# Tuning a nanobody against an MmcQ/YjbR family protein

The target is an MmcQ/YjbR family DNA-binding protein from Actinomycetes: MTGWGEQDRRAAEERLRTIVADLPGTSAEESHGHVGFFVRGKRFAWLLVNHHDDGRLAVWVKAPPGEQEALVSSAPEHYFVPPYLGTRGWLGVRLDGEPDWGEITGLLDQGWRLNAGSRLRAELDS

The starting nanobody, numbered sequentially rather than by an antibody scheme, is: QWQLVESGGGLVQAGGSLRLSCTASGFSFRYNPNGWYRQTAGNEREWVAFIFISGIAKYADSVEGRFTISRDNAKNTVYLQMNSLKPEDTAVYYCAANIIDDEDDEWVQYWGQGTPVTVSS

Backbone model:
Amino acid sequence: MTGWGEQDRRAAEERLRTIVADLPGTSAEESHGHVGFFVRGKRFAWLLVNHHDDGRLAVWVKAPPGEQEALVSSAPEHYFVPPYLGTRGWLGVRLDGEPDWGEITGLLDQGWRLNAGSRLRAELDS
Amino acid sequence: QWQLVESGGGLVQAGGSLRLSCTASGFSFRYNPNGWYRQTAGNEREWVAFIFISGIAKYADSVEGRFTISRDNAKNTVYLQMNSLKPEDTAVYYCAANIIDDEDDEWVQYWGQGTPVTVSS
């Protein structure tokens, strides 16, 4: 285990839920200690807590082409290629440490926009 | 149709500055992720900088502290201010943007034609 615990997990989850609640049409679903974030029934972000004993507290987010490679290569301490979804361009973002929540808000917005459809995007952008 | 047009490249001596511009037509940079890449002869394109829809910017390690990306939504233009240029910054610089294809729920990446930058020693 790294230098994070249950209080860190709770704080990160609360922060993610707050950010996502401001995005139209979203819902959250807890399963097996992880939290999925959805819009139009499609997952765009996923809080993963020590997934398969990897020692991480992280959020996986669907990212536009190019961003996974760029962020992982430039800041591997903060970003990684998640299992399963990494081949589909998802980005792993570490929350164990001092995450940049402004950055994470932007990443969540991008993931949400992909799944939201034009009506919900227009609702946010009005 | 979607277009990205880069400008501002040229020849500059080491230590100098250039400002690259990328103007989009057919879509808005305000709502579409975008950034800059560069390519040297015989190599793959490498990421240089991107700007989130929120306005927060990220940079490759090789340019951080020297380059600044910014966005002017009214002009639908993204800029790359390049300071303290080095010969290794010599490359063709490309603007790229990601646009959602709502039929497939996929990001589709579009590229400009590139603007050459040469930094002489």
């Amino acid at each position: 285990m790294t230098g994070w615990g249950e209080q860190d997990r709770r704080a990160a989850e609360e922060r993610l839920r707050t950010i996502v609640a401001d995005l139209p049409g979203t819902s959250a679903e807890e399963s097996h200690g992880h939290v999925g974030f959805f819009v139009r029934g499609k997952r765009f972000a996923w809080l993963l807590v020590n997934h398969h004993d990897d020692g991480r507290l992280a959020v996986w987010v669907k990212a536009p082409p190019g961003e996974q490679e760029a962020l992982v290569s430039s800041a591997p301490e903060h970003y990684f290629v998640p299992p399963y979804l990494g081949t589909r361009g998802w980005l792993g973002v570490r929350l164990d440490g001092e995450p940049d929540w402004g950055e994470i808000t932007g990443l969540l917005d991008q993931g949400w926009r992909l799944n939201a459809g034009s009506r919900l995007r227009a609702e946010l952008d009005s | 149709q979607w277009q990205l047009v880069e400008s501002g490249g040229g020849l500059v001596q080491a230590g100098g500055s250039l400002r690259l511009s990328c103007t989009a037509s057919g879509f808005s940079f305000r709502y579409n992720p975008n950034g800059w890449y560069r390519q040297t002869a015989g190599n793959e394109r490498e990421w240089v900088a991107f700007i989130f829809i929120s306005g927060i910017a990220k940079y490759a390690d090789s340019v951080e502290g020297r380059f600044t990306i910014s966005r002017d939504n009214a002009k639908n233009t993204v800029y790359l201010q390049m300071n303290s240029l080095k010969p290794e910054d010599t490359a063709v610089y490309y603007c790229a943007a990601n646009i959602i294809d709502d039929e497939d729920d996929e990001w589709v990446q579009y590229w400009g034609q590139g603007t050459p930058v040469t930094v002489s020693s």

Nothing here was measured in a lab; the structures and the effects on binding are all computed predictions.

## CDR2 and the target's proline loop

The first design combines S54Q/N98R. Binder Ser54 grazes target Gly106, while binder Asn98 rests against the target's Pro64 and hydrogen-bonds to its Pro65 backbone. Relative to the starting nanobody, the predicted interaction is far weaker, and no reliable complex emerges. Arginine may be too long for asparagine's niche, though either mutation could be responsible. The start remains the reference, the best design so far and the base for the next.

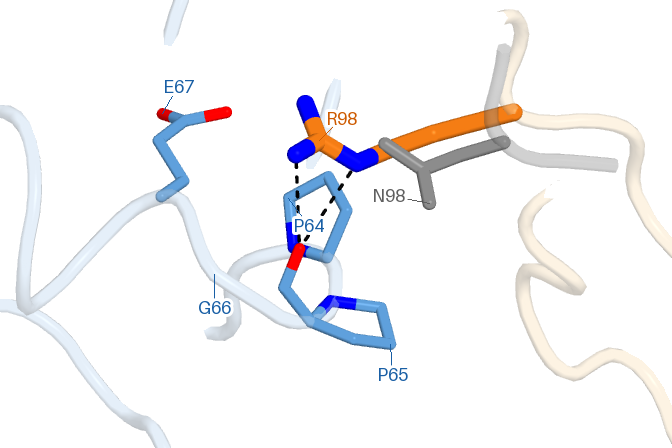
N98R beside target Pro64, Pro65 and Glu67, with the old side chain gray, the new one orange and target residues blue. The close-ups each come from a single predicted structure, whose polar contacts are dashed; only those that persist from model to model count as bonds in the text.

I56S changes a CDR2 isoleucine lying against target Gly102 and Glu103. With it, predicted binding holds steady, and the reference stays. Serine only brushes Glu103, suggesting that the isoleucine's bulk contributes little.

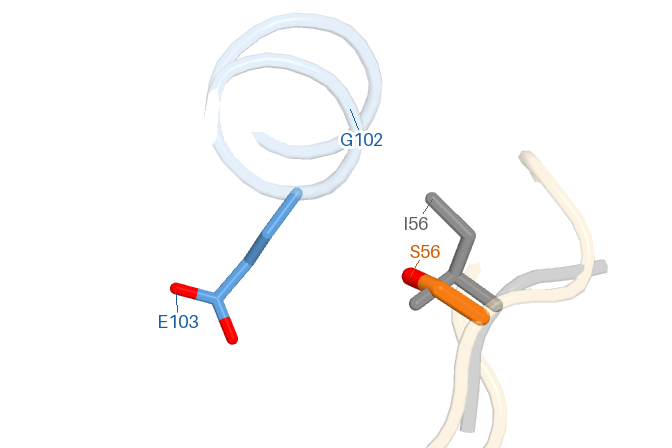
I56S near target Gly102 and Glu103.

In K58V/Q109M, the original lysine touches target Leu71 and forms a salt bridge with Glu103, while the CDR3 glutamine skims target Pro65. Taken together, the mutations are predicted to disfavor binding and are dropped. Valine keeps the Leu71 contact and methionine settles against Pro65, but the salt bridge disappears, a plausible cost.

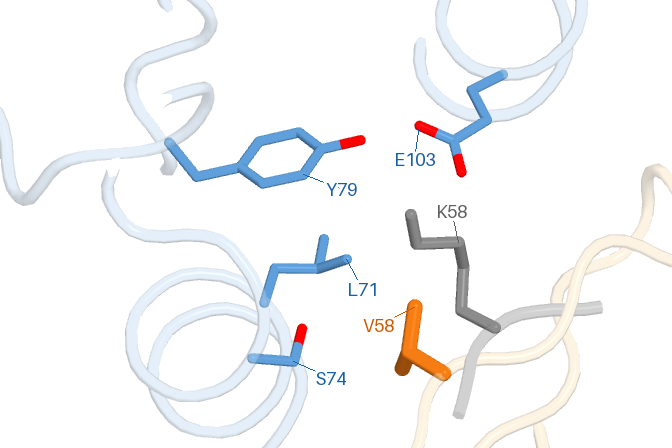
K58V among target Leu71, Ser74 and Glu103.

P33S/W107F alters a CDR1 proline touching target Pro64 and Gln110, and a CDR3 tryptophan covering target Pro64, Pro65 and Leu114. Under this pair, modelled binding is worse. Serine hydrogen-bonds to target Glu67 and Gln110, and phenylalanine keeps the tryptophan's partners. The new bonds may not repay the loss of nonpolar surface.

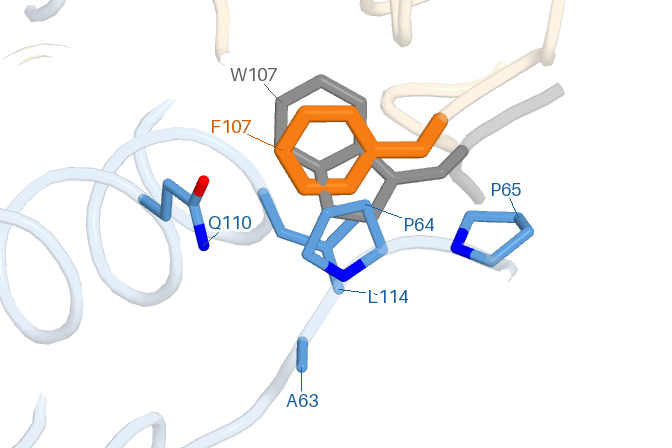
W107F against target Pro64, Pro65 and Leu114.

F50N replaces a CDR2 ring that leans on target Glu67 and Leu71. This binder is predicted to underperform the reference. Asparagine finds no lasting partner, and nearby binder Phe52 and Ile53 lose contacts, so the ring probably helps seat the loop.

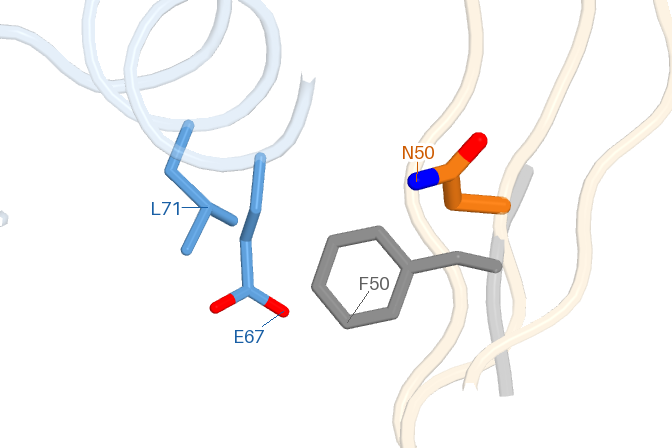
F50N facing target Glu67 and Leu71.

## The charged edge of CDR3

D102I removes the binder aspartate that pairs with target Arg121. Relative to the reference, still the starting sequence, the computed interaction is weaker. Isoleucine makes no stable contact and cannot offset the arginine's charge, which suggests the salt bridge is useful.

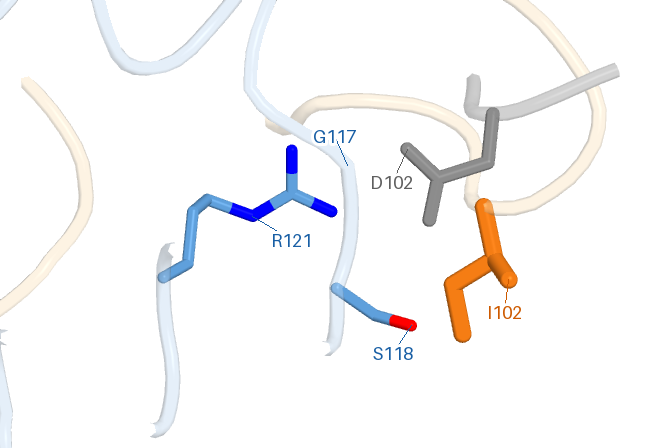
D102I near target Ser118 and Arg121.

D105S removes another binder aspartate, this one paired with target Lys42. With D105S, predicted binding improves, and the design becomes the reference. Serine hydrogen-bonds to the same lysine. A small neutral group may keep a polar contact while costing less to pull out of water, so a salt bridge is not automatically the better option.

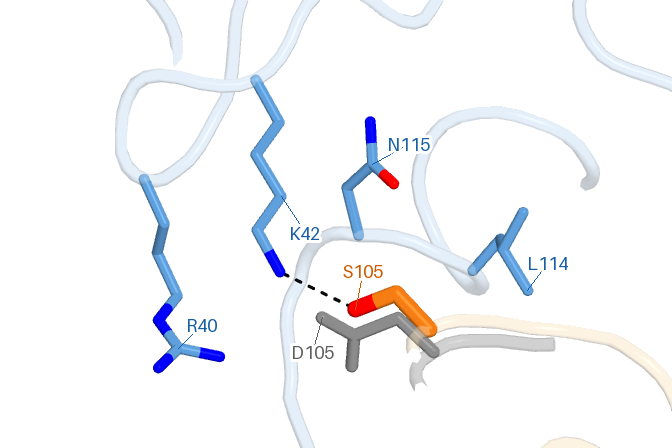
D105S near target Arg40 and Lys42.

## CDR1 and CDR2 along the helices

Y31R/Q109W changes a CDR1 tyrosine touching target Asp125 and the glutamine now resting on target Pro65. As a pair, they appear to disfavor binding in the model. Tryptophan adds a hydrogen bond to the Pro65 backbone, and arginine forms a salt bridge with Asp125 but sits close to target Arg113. That repulsion, along with binder Ser105's lost hydrogen bond, may outweigh the gains.

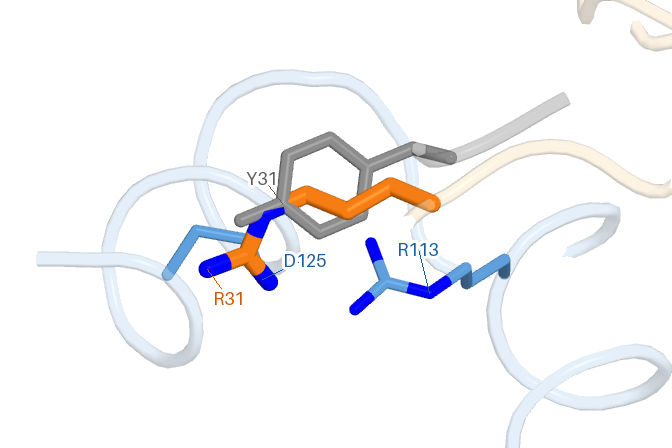
Y31R beside target Arg113 and Asp125.

Y31L/P33S/F50Y/Q109I replaces residues that touch, respectively, target Asp125, Pro64 and Gln110, Glu67, and Pro65. Under these mutations, predicted binding is worse. Leucine and tyrosine keep their predecessors' partners, but serine gives up Pro64 while hydrogen-bonding to Gln110, and isoleucine hardly reaches Pro65. A looser hold on the target's prolines is one possible cause.

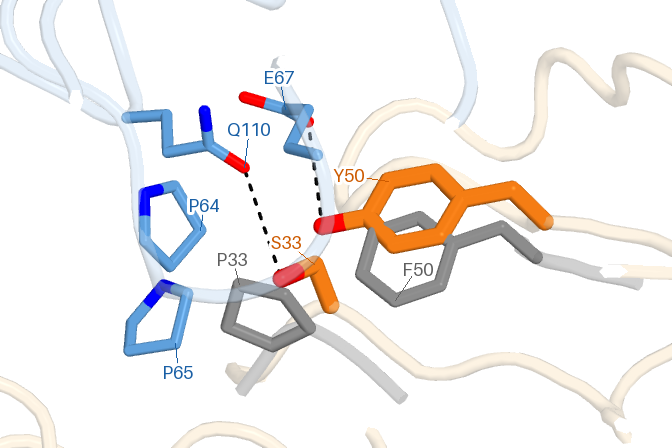
F50Y and P33S around target Pro64, Glu67 and Gln110.

F52L/I56S returns to CDR2, where the phenylalanine contacts target Leu107 and the isoleucine meets target Glu103. This binder is predicted to outbind the reference by a wide margin and takes its place. Binder Leu52 nestles against target Glu67, Leu71 and Glu103, while binder Ser56 hydrogen-bonds to that same Glu103. Since I56S alone was neutral earlier, the gain probably comes from a better-fitting leucine, by itself or in concert with serine.

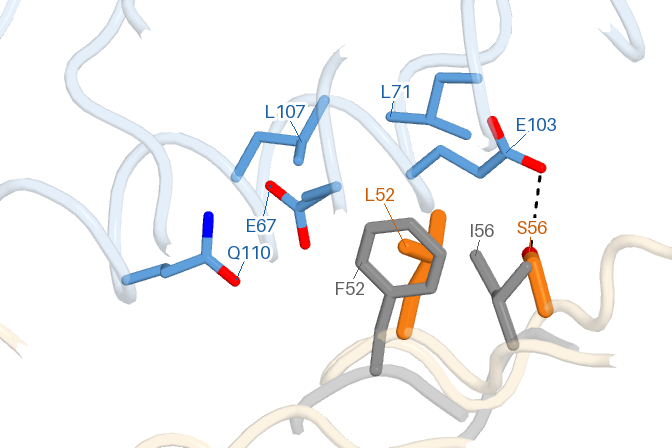
F52L and I56S among target Glu67, Leu71, Glu103 and Leu107.

## Around CDR1 and CDR3

Y31R/K58R/S105D/W107Y spans all three loops. The tyrosine now touches target Arg113 and Asp125, the lysine pairs with target Glu103, and the serine bonds to target Lys42. The tryptophan covers the target's Lys62 to Pro65 stretch, Gln110 and Leu114. Against the reference, the modelled interaction is far weaker.

Binder Arg58 keeps its salt bridge, Asp105 forms new ones with target Arg40 and Arg121, and binder Arg31 again pairs with target Asp125 near Arg113. The smaller ring at 107 covers less of the proline loop. Lost coverage, charge repulsion and the reversal of D105S could all contribute.

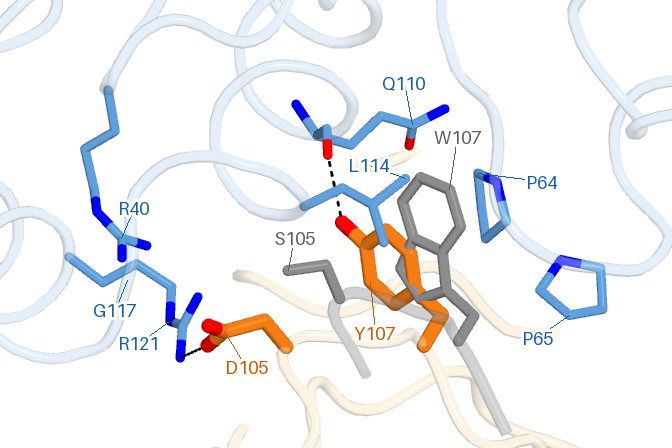
W107Y and S105D with target Arg40, Pro64, Gln110, Leu114 and Arg121.

Y31H/W107L swaps the same tyrosine beside target Arg113 and Asp125, and the tryptophan over the proline loop. With these mutations, predicted binding weakens sharply. Histidine keeps both partners and adds a hydrogen bond to Arg113, whereas leucine loses target Lys62, Ala63 and Gln110. The missing broad ring is the likelier cause, though it is not tested alone.

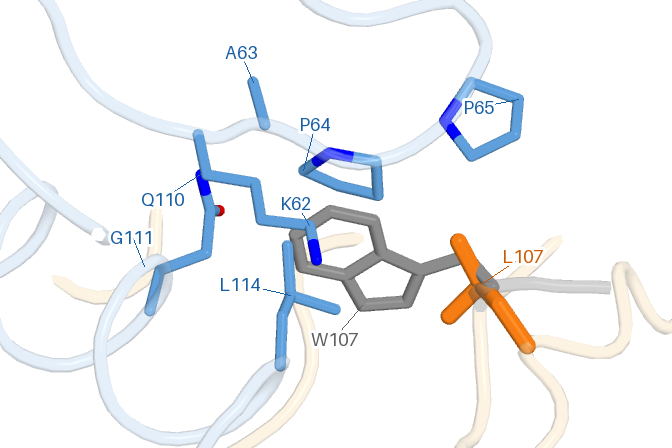
W107L beside target Lys62 through Pro65, Gln110 and Leu114.

F29V/N32S/N34T/D104I changes three CDR1 residues and one in CDR3, none in sustained contact with the target. Taken as a set, they are predicted to favor binding, and all four join the reference. The new side chains make no lasting contact either. Elsewhere, binder Tyr31 gains a hydrogen bond to target Asp125, while binder Ser105 loses its own. The loops may settle differently, but the contacts do not clearly explain the gain.

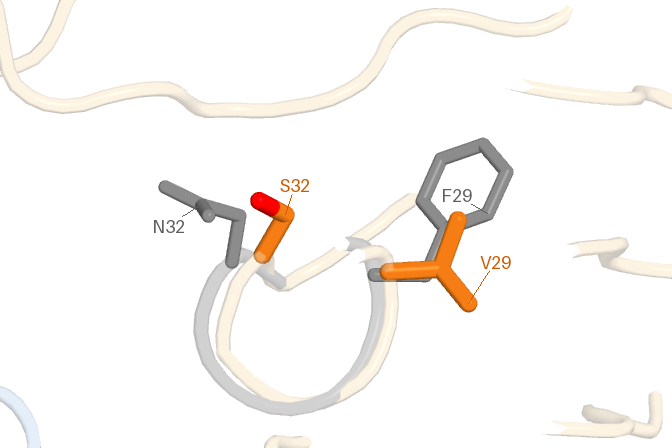
F29V and N32S, with no target residue close enough to draw.

## Across the binding face

F50N/N98I/D102H/W107Y replaces the ring against target Gly66, Glu67 and Ala70, the asparagine bonded to target Pro65, the aspartate paired with target Arg121, and the tryptophan over the prolines. Under this combination, computed binding is far worse, with no dependable structure to inspect. F50N and the removal of Asp102 each hurt earlier, so several supports probably go at once.

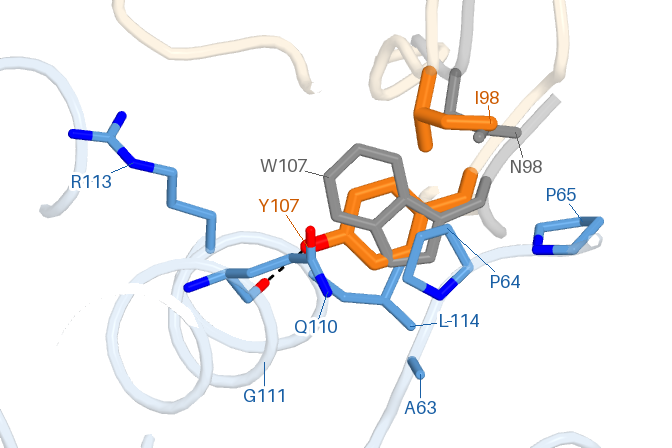
W107Y and N98I near target Pro64, Pro65, Gln110 and Leu114.

Y31E/S56Y/K58M/I100Q changes the tyrosine bonded to target Asp125, both polar partners of target Glu103, and a CDR3 isoleucine against target Arg113, Leu114 and Arg121. This binder is predicted to roughly match the reference and is not adopted.

The new glutamate faces a like charge at Asp125, and methionine keeps touching target Leu71 but forfeits the salt bridge. Meanwhile, the new tyrosine hydrogen-bonds to target Asp100, and glutamine to the backbone of target Arg113 and Leu114. Gains and losses may cancel.

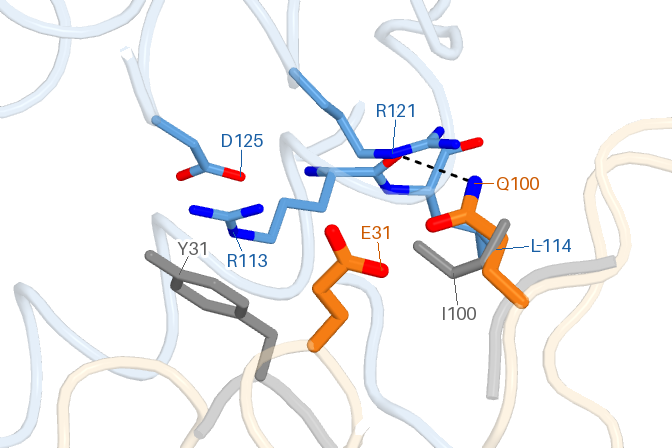
I100Q and Y31E beside target Arg113, Leu114, Arg121 and Asp125.

P33H/N98L alters two binder residues touching target Pro64, with the asparagine also bonded to the Pro65 backbone. Relative to the reference, the predicted interaction is weaker. Histidine leaves Pro64 and hydrogen-bonds to target Glu67. Leucine touches both prolines, but its side chain cannot make the backbone bond, which may matter more than added nonpolar contact.

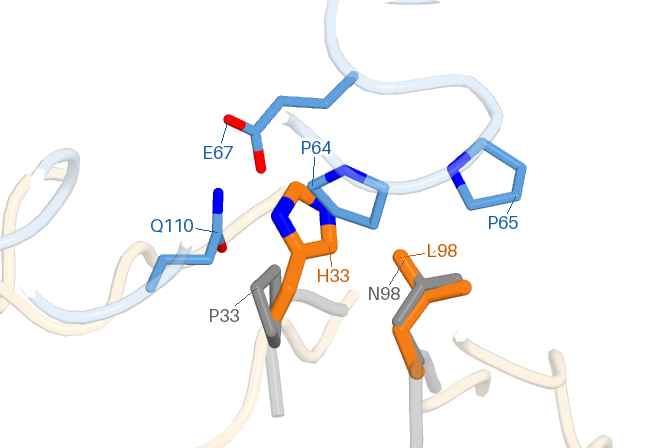
P33H and N98L around target Pro64, Pro65 and Glu67.

## What the target wants

The best design carries F29V/N32S/N34T/F52L/I56S/D104I/D105S and is predicted to bind far better than the start, with a confidently modelled interface: QWQLVESGGGLVQAGGSLRLSCTASGFSVRYSPTGWYRQTAGNEREWVAFILISGSAKYADSVEGRFTISRDNAKNTVYLQMNSLKPEDTAVYYCAANIIDDEISEWVQYWGQGTPVTVSS

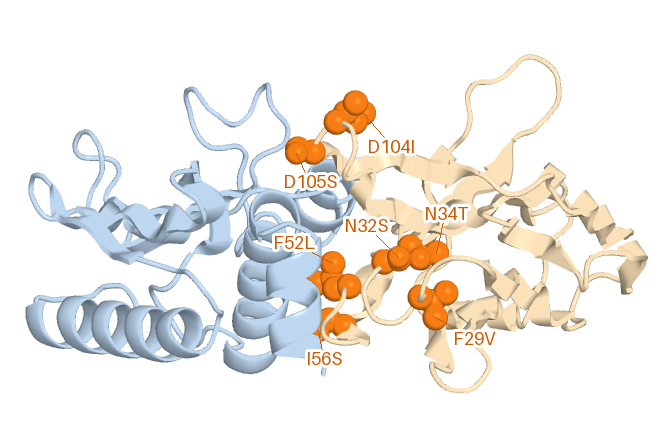
The final complex, with the target pale blue, the binder pale orange and side chains that differ from the start as orange spheres.

Around the target's Pro64 and Pro65, the predictions favor the binder's broad Trp107, compact Pro33 and backbone-bonding Asn98. Every design replacing one of these fares worse, although always with other mutations present.

Along the target helices bearing Glu67, Leu71 and Glu103, they favor a phenyl ring at binder position 50 and leucine at 52, accompanied by a small hydrogen-bond donor at 56. Binder Lys58 complements target Glu103, though other changes may make up for its loss. Toward target Arg113, Arg121 and Asp125, they favor an acid at binder position 102 and neutral tyrosine at 31, with Ile100 supplying nonpolar contact. At 105, serine is preferred to aspartate.

The predictions argue against shrinking the rings at 50 and 107, placing a charge at 31 between oppositely charged target residues, or adding salt bridges at the expense of a close nonpolar fit.